Fitting a minibinder to a leucine-rich patch

A surface made largely of leucines poses an awkward chemical problem. Its side chains offer no charges to pair with and no hydrogen bonds to make, and one leucine looks much like the next. The site considered here, on a DUF1878 family protein from Bacillota, is such a surface, with leucine-rich helices bordered by loops and a few polar residues. Facing it is a helical minibinder of 64 residues. Every structure and binding outcome below is computed, and none is measured.

Target sequence: MMFKQDYIIRQIESLSSLLAKLLFNKDSTTYDLPSQEAYGQSDLLYKQLEALLAEGKINEAEDTLFKELDGGNLRYFELALDFYGKLNGFDDQYLAAHNYSREEIEEGLKAIAERFGLPL

Starting binder: MNKFWKILLKNIDKIFEKAIEKLEHHHHYSHEEIEYIKKRYKELIEKPDSENLAEIFKILLKIV

Structure prediction before any mutation:
Amino acid sequence: MMFKQDYIIRQIESLSSLLAKLLFNKDSTTYDLPSQEAYGQSDLLYKQLEALLAEGKINEAEDTLFKELDGGNLRYFELALDFYGKLNGFDDQYLAAHNYSREEIEEGLKAIAERFGLPL
Amino acid sequence: MNKFWKILLKNIDKIFEKAIEKLEHHHHYSHEEIEYIKKRYKELIEKPDSENLAEIFKILLKIV
Repeated sequence: MMFKQDYIIRQIESLSSLLAKLLFNKDSTTYDLPSQEAYGQSDLLYKQLEALLAEGKINEAEDTLFKELDGGNLRYFELALDFYGKLNGFDDQYLAAHNYSREEIEEGLKAIAERFGLPL
Repeated sequence: MNKFWKILLKNIDKIFEKAIEKLEHHHHYSHEEIEYIKKRYKELIEKPDSENLAEIFKILLKIV
């Protein structure tokens, strides 16, 4: 059980890290906010998702991400990488308590990539 | 080909070469295994359709 959990965590980290390197030339999956005066719609979505996650509303946050996603704007892909990176930082017990699972993180990343026309 | 595929294709050779360099210096992959990976990558990138790009992505996940 502990071995399987570590393997899945590493798979998710590898997938998200590779996407960050390929698309954003970054070693991390973090989303960098500009100064508040320069906020665009993706930056506002980031703040909304951050608030939902702070309330433990994982499924609502994920639904909001997919609802607001603009497949023509890579800032939303960058936001998604940060979002799933944060989810992957929660332990399995916390995810399950909020009606979510480790496996759904990898599925979500693949679904985001598909929305942008990437072959995953 | 959309904008995101162009960005991916532009970066993919660079990432592959860096990953191979690391394999040659830090991992216990044999020379034969590395040459096989290089050959397979070359075959796939010659026809970068969605199926071949997905396979390249799987290769990169193993070696990066």

In the starting model, binder helix 1 sets F4 against target G71, G72, L74 and F116, and gathers N11, I12 and I15 around target L22. Binder helix 3 brings F57, L60 and L61 to the area around target L18. Each mutant is compared with the template, meaning the best design so far. Mutations are always in the binder.

Is the I12→L/L60→F mutant a stronger binder than the template? Prediction: no, weaker. In the template, I12 rests on target L22 and L60 on target L18. Both replacements remain hydrophobic, so shape may be the difficulty, but the mutant has no reliable pose to inspect, and neither mutation can be singled out.

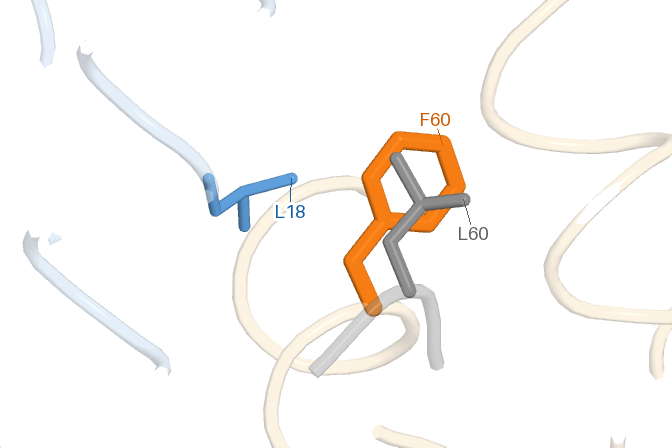
L60→F beside target L18, with the old side chain gray, the new one orange and the target's residues blue. Here and below, any dashes link polar atoms that lie close in one sampled model; the text follows the consensus of the predictions, so the two can differ.

Does L60→E/L61→G improve binding to the target? Prediction: no, binding declines. Both binder leucines cover target L18, and L61 also reaches target S14 and L15. The mutant's placement is uncertain. Plausibly, a charge at one position and a missing side chain at the other leave this greasy area poorly covered, and glycine may also loosen the helix.

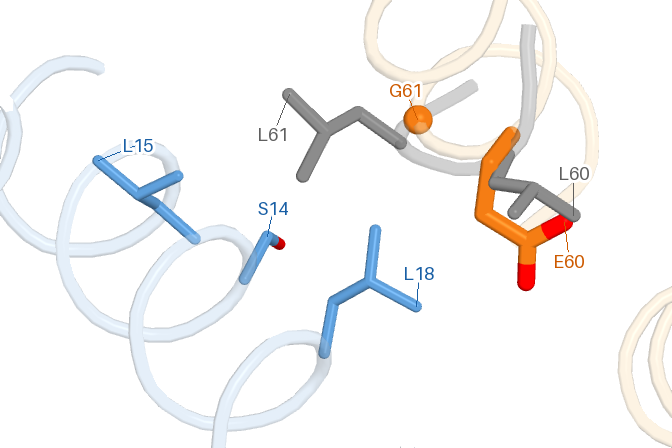
L60→E/L61→G overlaid on the template's pose, with target S14, L15 and L18.

Does the F57→K mutant lose or gain affinity? Prediction: it loses affinity. F57 sits among target L15, L18, L19, L22 and L120, and with lysine there, no convincing complex emerges. The likely reason is that an aromatic ring suits these nonpolar neighbours, whereas a buried amine would give up water and find no partner for its charge.

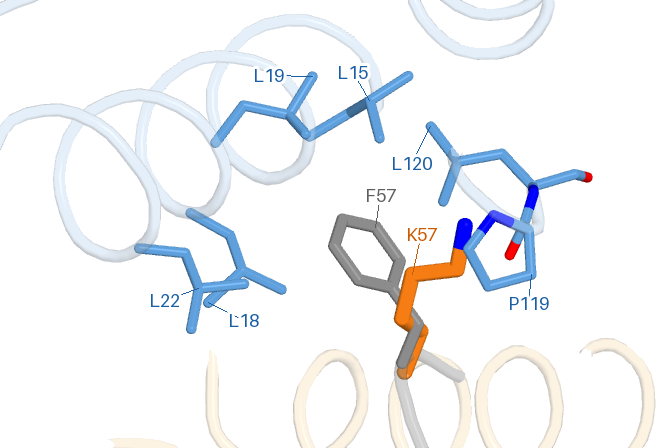
F57→K overlaid on the template's pose, among target L15, L18, L19, L22, P119 and L120.

Could L8→M weaken the interaction? Prediction: unlikely; it should strengthen it greatly. L8 only grazes target L22 and L118, while methionine settles against both and against target L23. Its longer, unbranched chain appears to span a gap that leucine cannot. Elsewhere, binder K3 gains a hydrogen bond to the backbone of target G72 and binder I15 meets target K21, while binder W5 loses its bond to the backbone of target G117. This mutant becomes the template.

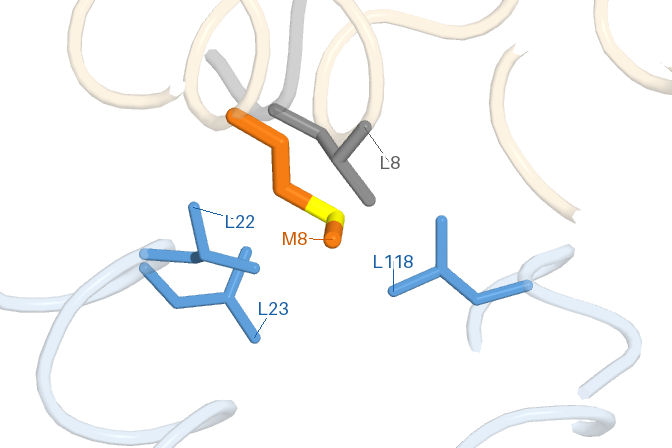
L8→M with target L22, L23 and L118.

Does the W5→E mutant still hold onto the target as well as before? Prediction: yes, and even better. Tryptophan and glutamate both lie against target L118, so the contacts do not explain the gain. Perhaps this position is exposed enough to prefer a polar side chain over a large ring. E5 is carried forward alongside M8.

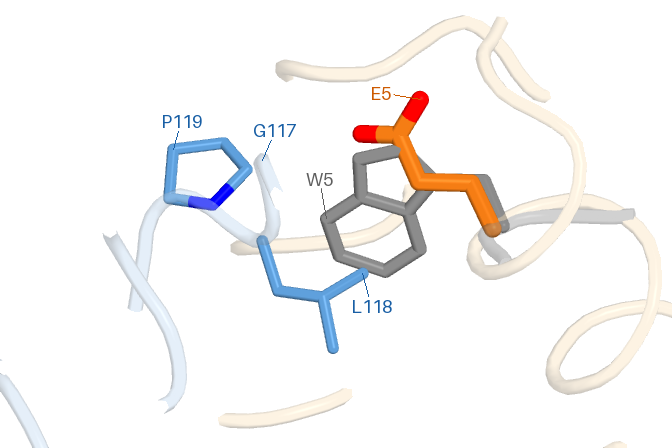
W5→E beside target G117, L118 and P119.

Is the I7→R/L61→A mutant a tighter or a looser binder than the template? Prediction: much looser. I7 normally leans on target L23, and L61 on target S14, L15 and L18. The mutant cannot be placed with confidence. Adding charge on one helix while trimming the other may undermine the hydrophobic packing of both.

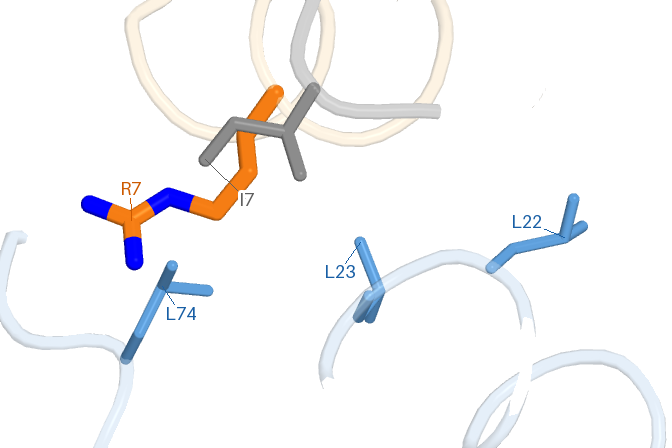
I7→R near target L22, L23 and L74.

Is the I15→L/L61→V mutant a stronger binder than the template? Prediction: no, far weaker. The binder's new leucine keeps target K21 and L22 and adds L18, but V61 retains only target L18, letting go of S14 and L15. Hydrogen bonds from binder N2 to the backbone of target F116 and from binder K14 to target N25 also disappear. Valine may be too short, although the pair does not isolate its effect.

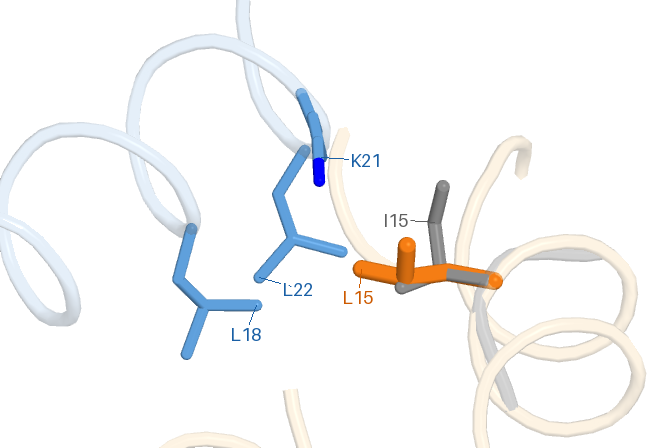
I15→L with target L18, K21 and L22.

Compared with the template, does I15→V/A54→W improve binding? Prediction: yes, binding improves. V15 keeps isoleucine's contacts with target K21 and L22. Where A54 scarcely reaches target P119, tryptophan spreads across the target's L118, P119 and L120 loop. That added nonpolar contact is a plausible source of the gain, though neither mutation is tested alone. The improvement comes even as binder K22 approaches the like charge of target K21. Both mutations join the template.

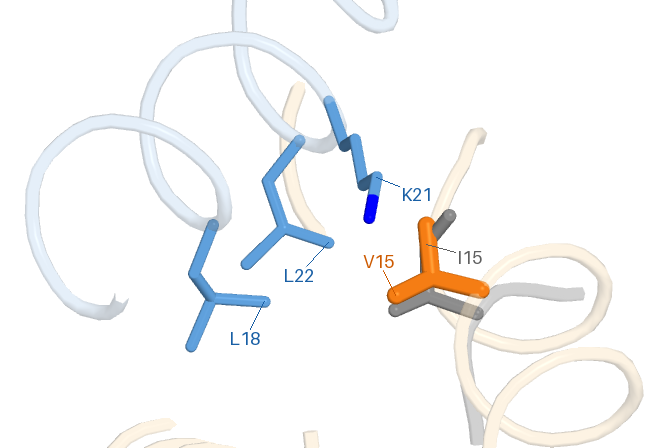
I15→V with target L18, K21 and L22.

Does N11→V/K14→H gain or lose affinity relative to the template? Prediction: it loses a great deal. N11 touches target L22 and hydrogen bonds to its backbone, while K14 bonds to target N25. Valine's side chain cannot hydrogen bond, and histidine has less reach than lysine. Losing these polar links could explain the drop, but there is no trustworthy pose to check.

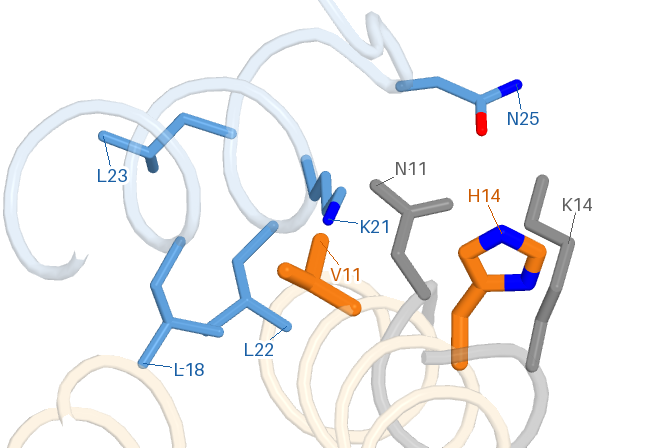
N11→V/K14→H overlaid on the template's pose, with target L18, K21, L22, L23 and N25.

Could E5→W/N11→R weaken the interaction? Prediction: yes, it likely weakens it sharply. Tryptophan presses on target L118, which glutamate now only brushes. R11 keeps the backbone bond to target L22, adds one to target L23 and lies against target N25. However, binder K14 loses its bond to N25, and binder W54 leaves target L118. The new side chains may be gaining contacts at the expense of existing ones.

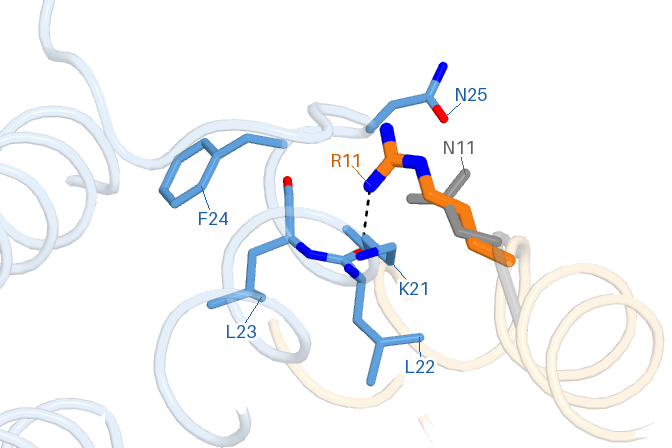
N11→R beside target K21, L22, L23, F24 and N25.

Does the I12→Y/L61→I mutant hold on as well as the template? Prediction: no, far less well. Y12 still meets target L22, and I61 still meets target S14, L15 and L18, so the local contacts offer no explanation. Farther off, binder N2 loses its backbone bonds to target F116 and G117, binder F4 trades target G72 for L23, and binder V64 reaches target L18. The altered shapes may shift how the whole binder sits.

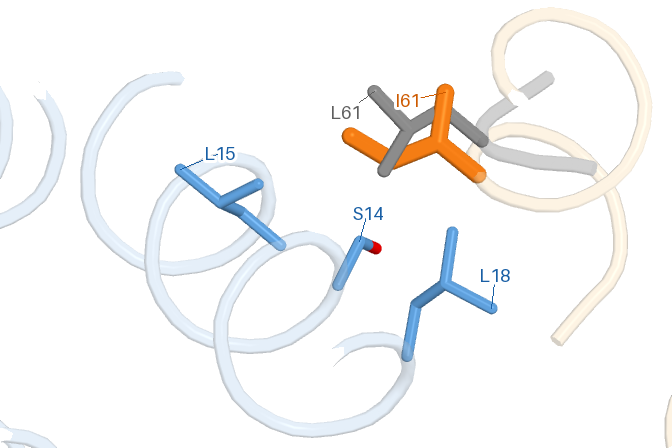
L61→I with target S14, L15 and L18.

Relative to the template, is E5→L/L61→A tighter or looser? Prediction: much looser. Leucine at position 5 hardly engages target L118, much like glutamate. A61 loses target L15 and only skims S14 and L18. Binder N2 also loses its bond to target G117, and binder W54 its contact with target L118. Every mutant with a small residue at 61 has fared worse, which suggests that size matters there, though each carries a second mutation.

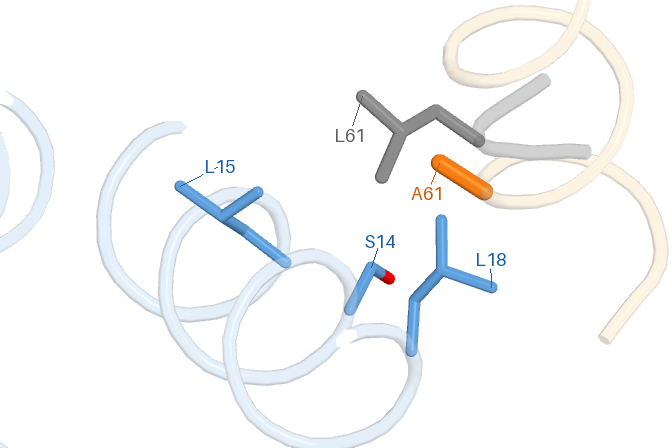
L61→A with target S14, L15 and L18.

Is the L61→M mutant a stronger binder than the template? Prediction: no, about equivalent. Methionine covers target S14, L15 and L18 just as leucine does. A flexible hydrophobic chain of similar size seems to serve equally well, and the template keeps L61.

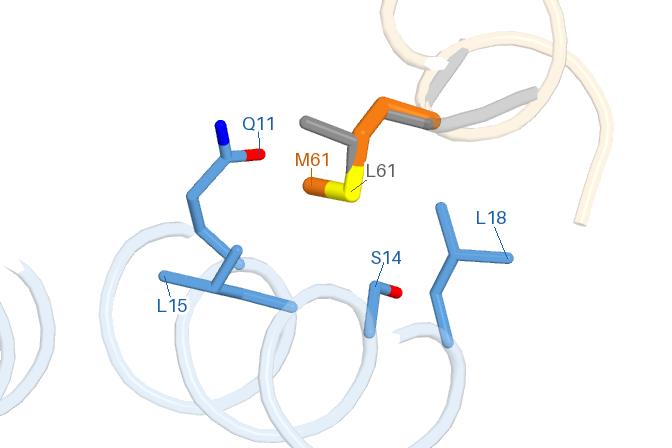
L61→M with target Q11, S14, L15 and L18.

Does I7→V/K14→Y improve on the template's binding? Prediction: no, binding is about on a par. Valine still reaches target L23, while tyrosine gives up lysine's hydrogen bond and makes only glancing contact with target N25. That bond therefore looks dispensable, at least in this pairing. The template is unchanged.

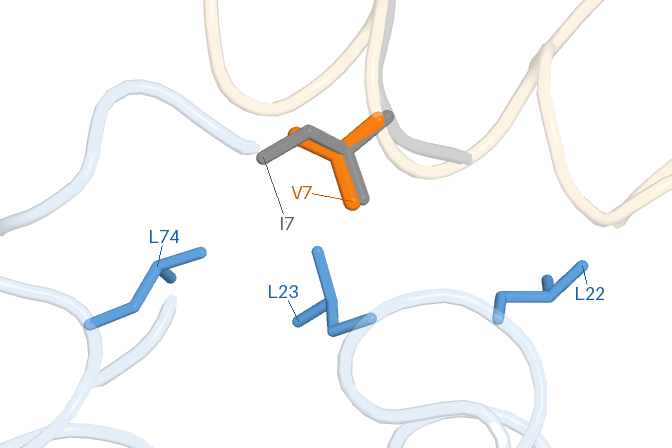
I7→V near target L22, L23 and L74.

Does N11→R alone lose or gain affinity? Prediction: neither, to any clear degree. Arginine again keeps the backbone bond to target L22, adds one to target L23 and contacts target N25, but binder M8 slips off target L118. These effects may cancel, and N11 stays. The result suggests that the steep decline with E5→W/N11→R comes from the tryptophan, or from the combination.

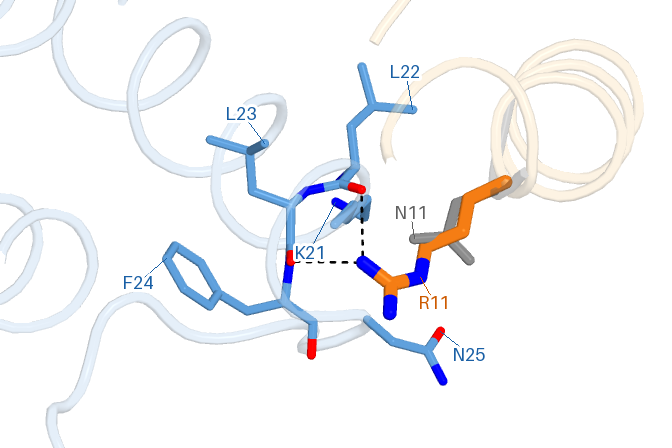
N11→R with target K21, L22, L23, F24 and N25.

Could N11→M/I12→E weaken the interaction? Prediction: yes, it likely weakens it severely. Both original residues touch target L22, and the mutant finds no dependable pose. Methionine cannot replace asparagine's backbone hydrogen bond, and glutamate would put a charge against a leucine. Either or both could be responsible.

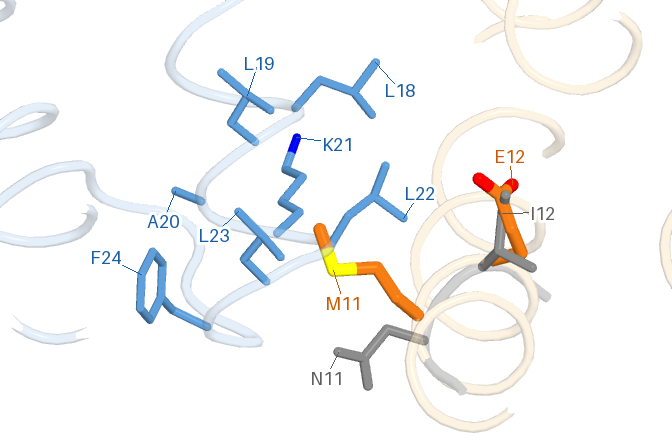
N11→M/I12→E overlaid on the template's pose, with target residues L18 through F24.

Does the N2→L mutant still hold onto the target as well as before? Prediction: no, it holds on far less well. N2, in the loop before binder helix 1, hydrogen bonds to the backbone of target F116 and G117. Leucine has no polar group to do so and merely brushes G117. Binder F4 also loses target G72, and binder M8 loses target L118, suggesting that asparagine helps hold this end of the helix in place.

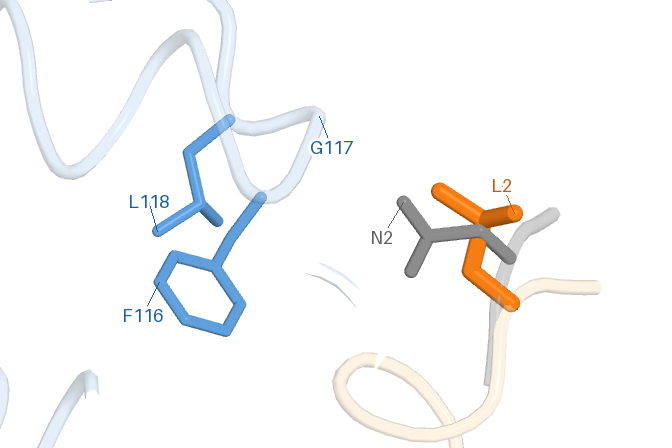
N2→L beside target F116, G117 and L118.

The best design overall carries W5→E/L8→M/I15→V/A54→W and is predicted to bind far better than the start, with a confidently modelled interface.

Final binder: MNKFEKIMLKNIDKVFEKAIEKLEHHHHYSHEEIEYIKKRYKELIEKPDSENLWEIFKILLKIV

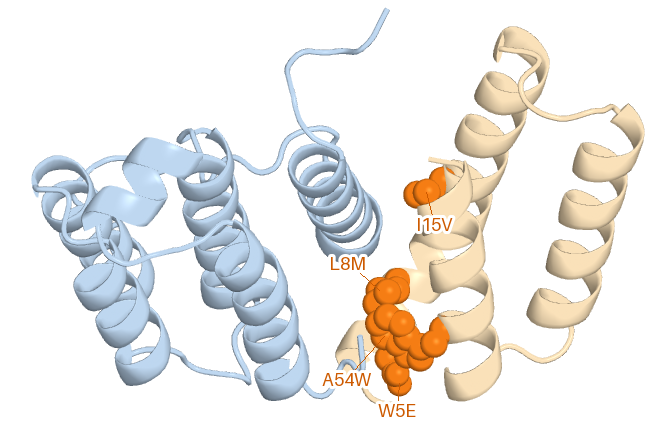
The final complex, with the target pale blue, the binder pale orange and the side chains that differ from the start as orange spheres.

For this target, the predictions favor a closely fitted hydrophobic face across two binder helices. On helix 3, that means aromatic F57 among the target's leucines, L60 on target L18, and leucine or methionine at 61. A large ring at 54, introduced together with V15, covers the target's L118 to L120 loop. On helix 1, M8 reaches from target L22 and L23 to L118, supported by F4 and aliphatic residues at 7, 12 and 15.

Around that face, the predictions favor hydrogen bonds to the target's backbone, from asparagine at binder position 2 and asparagine or arginine at 11. They prefer glutamate to tryptophan at 5, and disfavor lysine at 57 and leucine at 2. Paired mutations also argue, less directly, against charges at 7, 12 or 60 and against small or beta-branched residues at 61. Extra contacts alone are not enough, since the mutants that make them while disturbing existing ones are often predicted to bind no better.